The starting design is a 65-residue minibinder that lays two helices against its target, the homoprotocatechuate degradative operon repressor from Enterobacteriaceae.

Starting design: MSEAERQRILRILANAMNAVRDSKDDTRRQIAETGSAARLKRLKRLLKQLKYIGEELQKIYNMVA

Target: MHDSLTIALLQAREAAMTYFRPIVKSHNLTDQQWRIVRILADSPSMDFHDLAFRTCILRPSLTGILTRMERDGLVLRLKPVNDQRKLYVMLTEQGQTLYARARRR

On binder helix 1, I9, I12, L13, A16 and A19 cover a strip formed by target L5, A8, Q11, A12 and A15. On helix 2, I60, M63 and V64 gather around target Y19 and F20, while E56 and K59 form salt bridges with target R38 and D42, respectively. All structures and binding effects here are computed predictions, not experimental measurements.

## Round 1: V64A

Problem: Does V64A cost any binding?

Solution: No, predicted binding holds. Near the end of helix 2, alanine rests against target Y19 as valine does, so valine's extra methyl groups seem dispensable. The starting design remains the current lead.

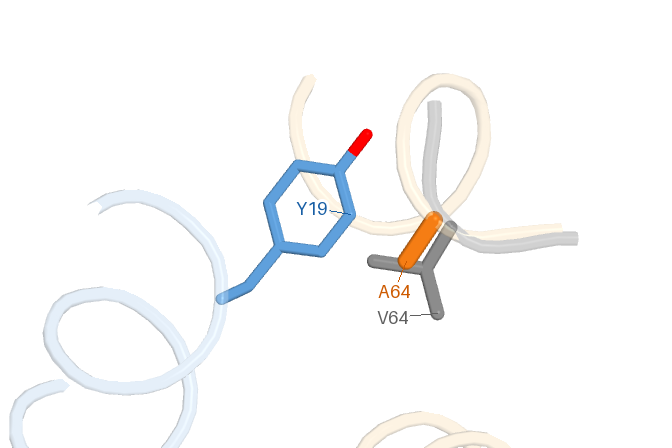
V64A beside target Y19, with the old side chain gray, the new one orange and target residues blue. Dashes in these pictures mark polar contacts in a single prediction; the text follows the consensus of the predictions, so the two can differ.

## Round 2: N15Y

Problem: Can I make N15Y without worrying about losing binding?

Solution: Yes, binding is expected to hold steady. On helix 1, N15 only grazes target A8 and Q11. The larger tyrosine packs against A8, but to no evident benefit, and the edit is not kept.

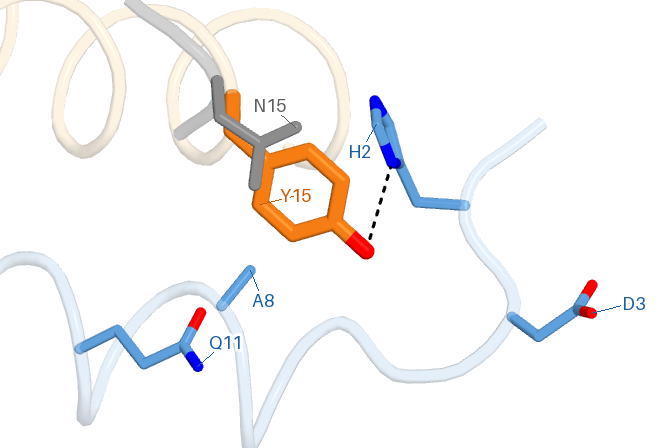
N15Y with target H2, D3, A8 and Q11.

## Round 3: N18L

Problem: Is N18L likely to strengthen binding?

Solution: No, it is predicted to be neutral. Neither side chain makes lasting contact with the target from this helix 1 position, so leucine probably has nowhere to bury its nonpolar surface. N18 stays.

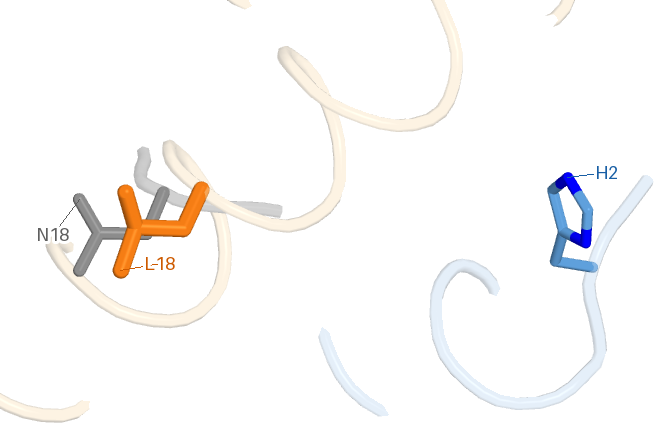
N18L with target H2.

## Round 4: Y52Q

Problem: Does Y52Q cost any binding?

Solution: Yes, predicted binding falls. On helix 2, Y52 brushes target R54, whereas glutamine finds no stable contact. The ring may contribute more than its light touch suggests, and it stays.

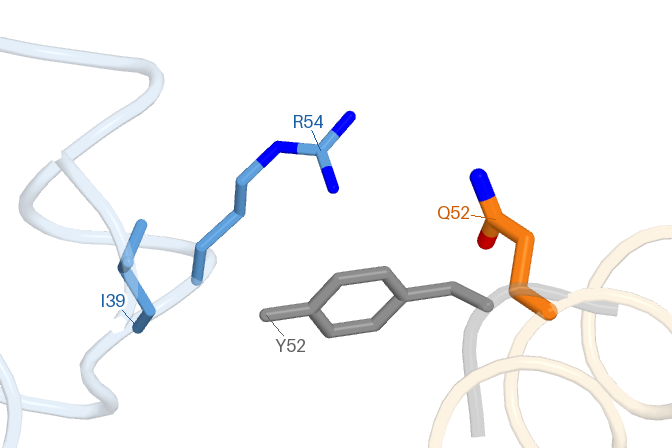
Y52Q with target I39 and R54.

## Round 5: V64F

Problem: Can I make V64F without losing binding?

Solution: No, predicted binding drops sharply. Valine sits against target Y19, but with phenylalanine the binder cannot be placed reliably. The ring may be too bulky, though there are no dependable contacts to confirm this. The edit is dropped.

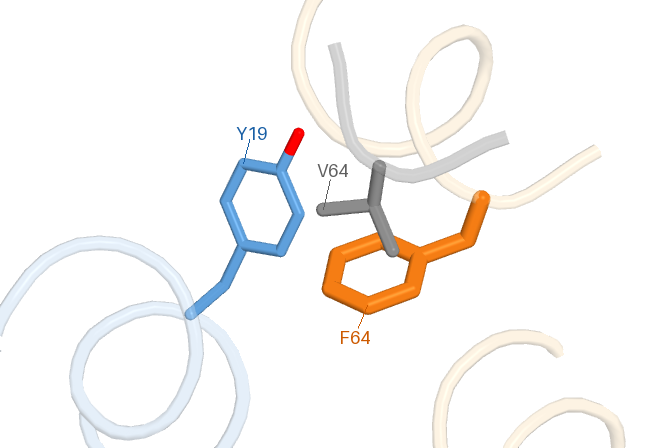
V64F with target Y19.

## Round 6: K59R

Problem: Is K59R likely to strengthen binding?

Solution: No, modelled binding is about the same. Arginine keeps the salt bridge from helix 2 to target D42 and adds packing there, but also lies near the positive target R54. Elsewhere, binder I12 gains contact with target A12, and binder Q49 and Y52 with target F53. Repulsion may offset these additions. K59 stays.

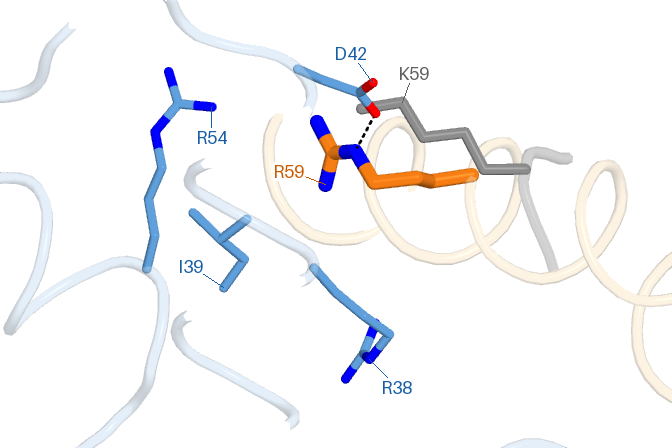
K59R with target R38, I39, D42 and R54.

## Round 7: V64I

Problem: Does V64I carry a cost in binding?

Solution: Yes, computed binding weakens. Isoleucine still meets target Y19, but binder I60 loses its packing against target A16. With alanine tolerated and phenylalanine far worse, position 64 appears to have little room for anything larger than valine, which stays.

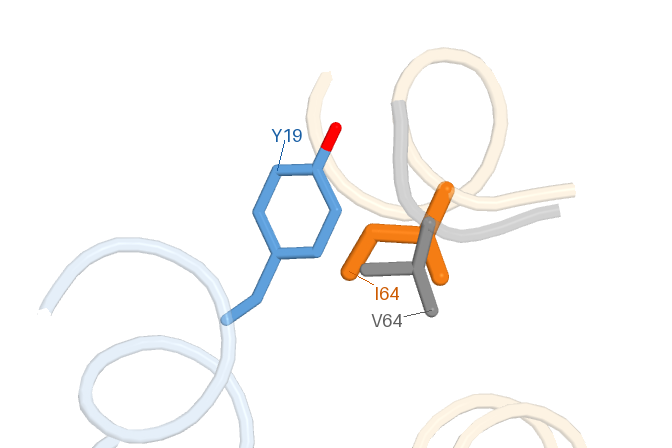
V64I with target Y19.

## Round 8: I9A

Problem: Can I introduce I9A without giving up binding?

Solution: No, binding is expected to drop. On helix 1, I9 lies against target A15, which alanine scarcely reaches. Such a small target residue probably needs a longer nonpolar partner to cover it. The current lead is unchanged.

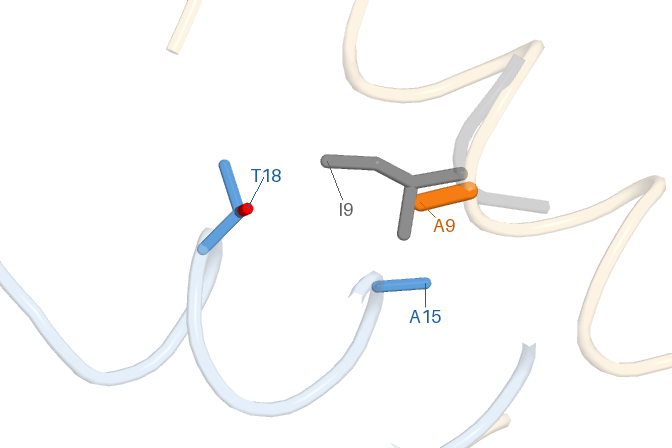
I9A with target A15 and T18.

## Round 9: I60V

Problem: Is I60V likely to strengthen binding?

Solution: No, it is predicted to weaken it. On helix 2, I60 nestles against target A16 and F20. Valine, one carbon smaller, only skims them and probably leaves this hydrophobic site underfilled. I60 stays.

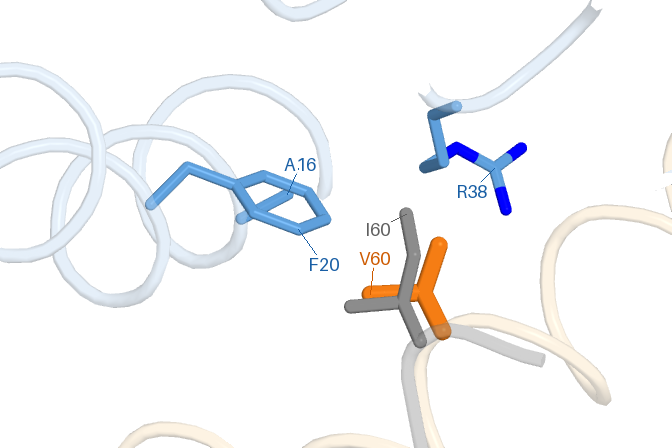
I60V with target A16, F20 and R38.

## Round 10: K59S

Problem: Does K59S cost any binding?

Solution: No, it gains predicted binding. Serine gives up the salt bridge and hardly reaches target D42, but binder I12, Y52 and M63 gain packing against target A12, F53 and Y99, respectively. A small side chain may let the helices settle better. Two of these contacts also appear with the neutral K59R, so they are unlikely to be the whole explanation. The K59S design becomes the current lead.

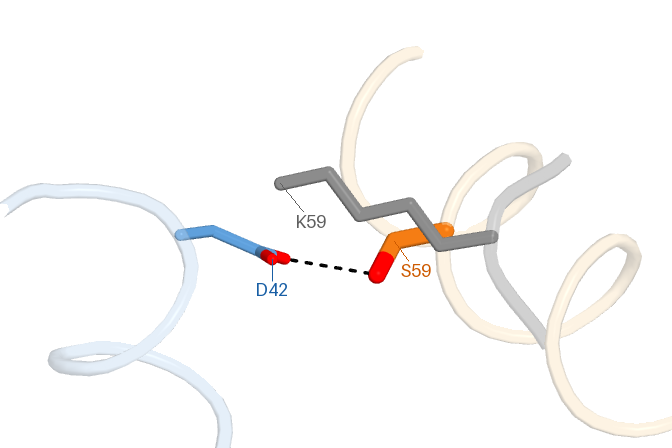
K59S with target D42.

## Round 11: Q49R

Problem: Can I add Q49R without worrying about losing binding?

Solution: Yes, binding is expected to improve. On helix 2, Q49 only grazes target F53. Arginine packs against that residue and hydrogen bonds to its backbone, probably helped by its longer reach and a tip rich in hydrogen bond donors. Q49R joins K59S in the current lead.

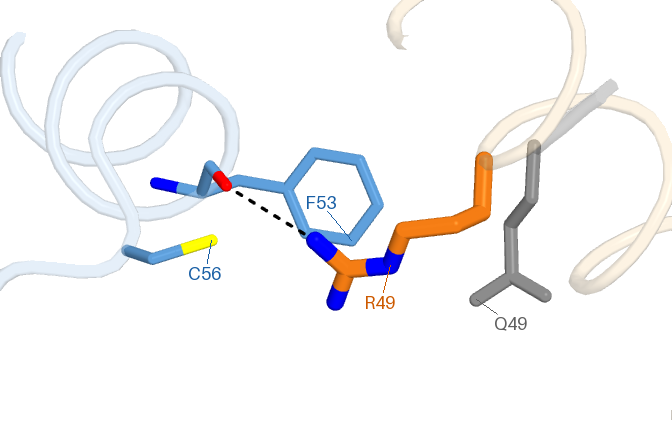
Q49R with target F53 and C56.

## Round 12: R45K

Problem: Is R45K likely to strengthen binding?

Solution: No, the prediction is neutral. On helix 2, R45 leans on target F53, while lysine holds no steady contact. That packing seems expendable, perhaps because binder R49 and Y52 also cover F53. The edit is not kept.

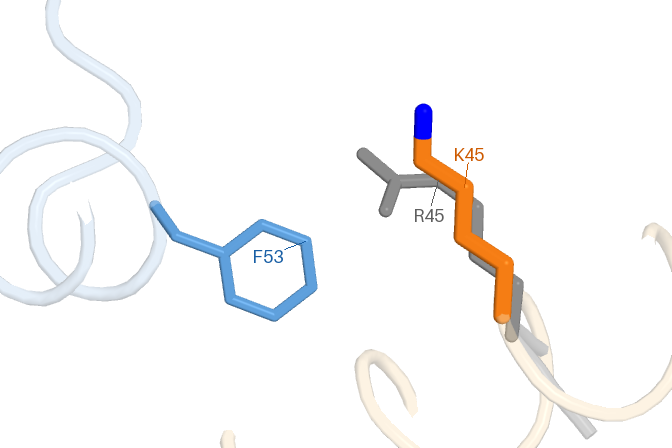
R45K with target F53.

## Round 13: E55Q

Problem: Does E55Q cost any binding?

Solution: No, modelled binding holds. On helix 2, E55 has no consistent target partner, and glutamine only brushes target R54. The negative charge seems to matter little at this peripheral position. The current lead keeps E55.

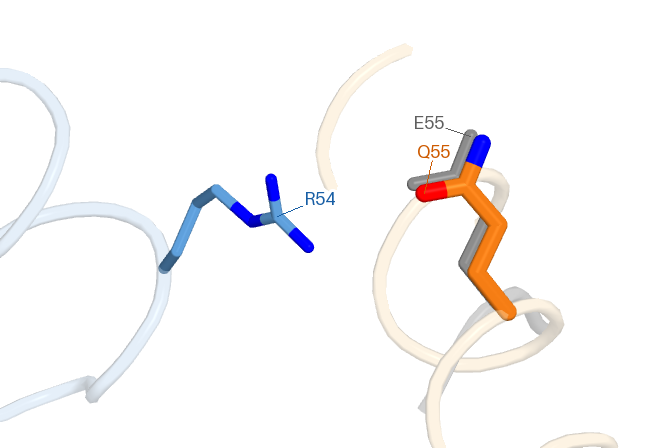
E55Q with target R54.

## Round 14: Y52Q

Problem: With K59S and Q49R in place, can I make Y52Q without losing binding?

Solution: No, predicted binding drops again. Binder Y52 now packs against target F53 and R54. Glutamine keeps both contacts and adds a hydrogen bond to the R54 backbone, so the contacts alone do not explain the loss. Both rounds at this position suggest that the broad aromatic ring matters, and Y52 stays.

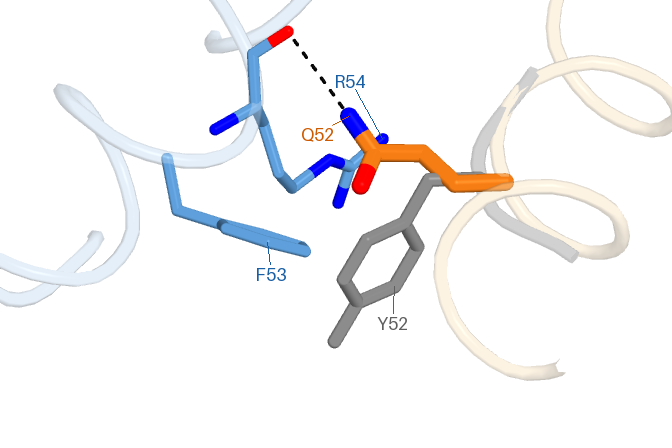
Y52Q with target F53 and R54.

## Round 15: A19F

Problem: Is A19F likely to strengthen binding?

Solution: No, it is computed to be about neutral. On helix 1, A19 touches target L5, and phenylalanine extends that contact to target S4 and A8. As with N15Y, extra packing at this end of the strip brings no clear benefit. A19 stays.

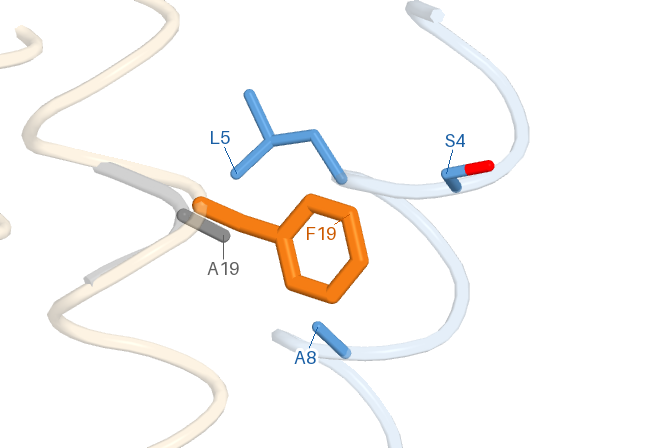
A19F with target S4, L5 and A8.

## Round 16: E56D

Problem: Does E56D cost any binding?

Solution: No, predicted binding improves. Both acids form a salt bridge from helix 2 to target R38, so the gain is not explained by a new partner. The shorter aspartate may hold the pair with less flexibility to lose. E56D joins the current lead.

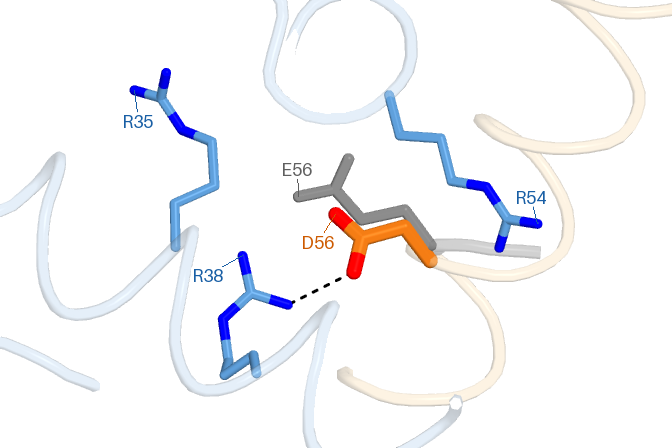
E56D with target R35, R38 and R54.

## What the target wants

The best design combines Q49R, E56D and K59S. It is predicted to bind far better than the start, and its interface is modelled with confidence.

Final design: MSEAERQRILRILANAMNAVRDSKDDTRRQIAETGSAARLKRLKRLLKRLKYIGEDLQSIYNMVA

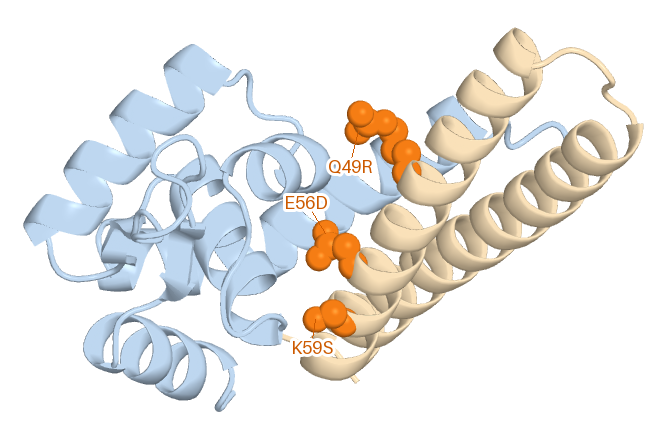
The whole final complex, with the target pale blue, the binder pale orange and the side chains changed by Q49R, E56D and K59S as orange spheres.

On binder helix 1, the predictions favor nonpolar cover for the target's alanine-rich strip, with isoleucine over alanine at position 9. Binder I12, L13 and A16 share this surface but are untested. Aromatic rings at positions 15 and 19 bring no clear gain.

On helix 2, they favor R49 for its reach to the target F53 backbone, aromatic Y52 against target F53 and R54, and the short acid D56 opposite target R38. Small S59 is preferred to lysine, even at the price of a salt bridge. Binder I60 supplies hydrophobic bulk against target A16 and F20. Binder M63, also untested, packs among target F20, R38, Y99 and R103 and makes a backbone hydrogen bond to target Y19.

The predictions argue against shortening binder I9 or I60, trading Y52 for glutamine, or going larger than valine at position 64.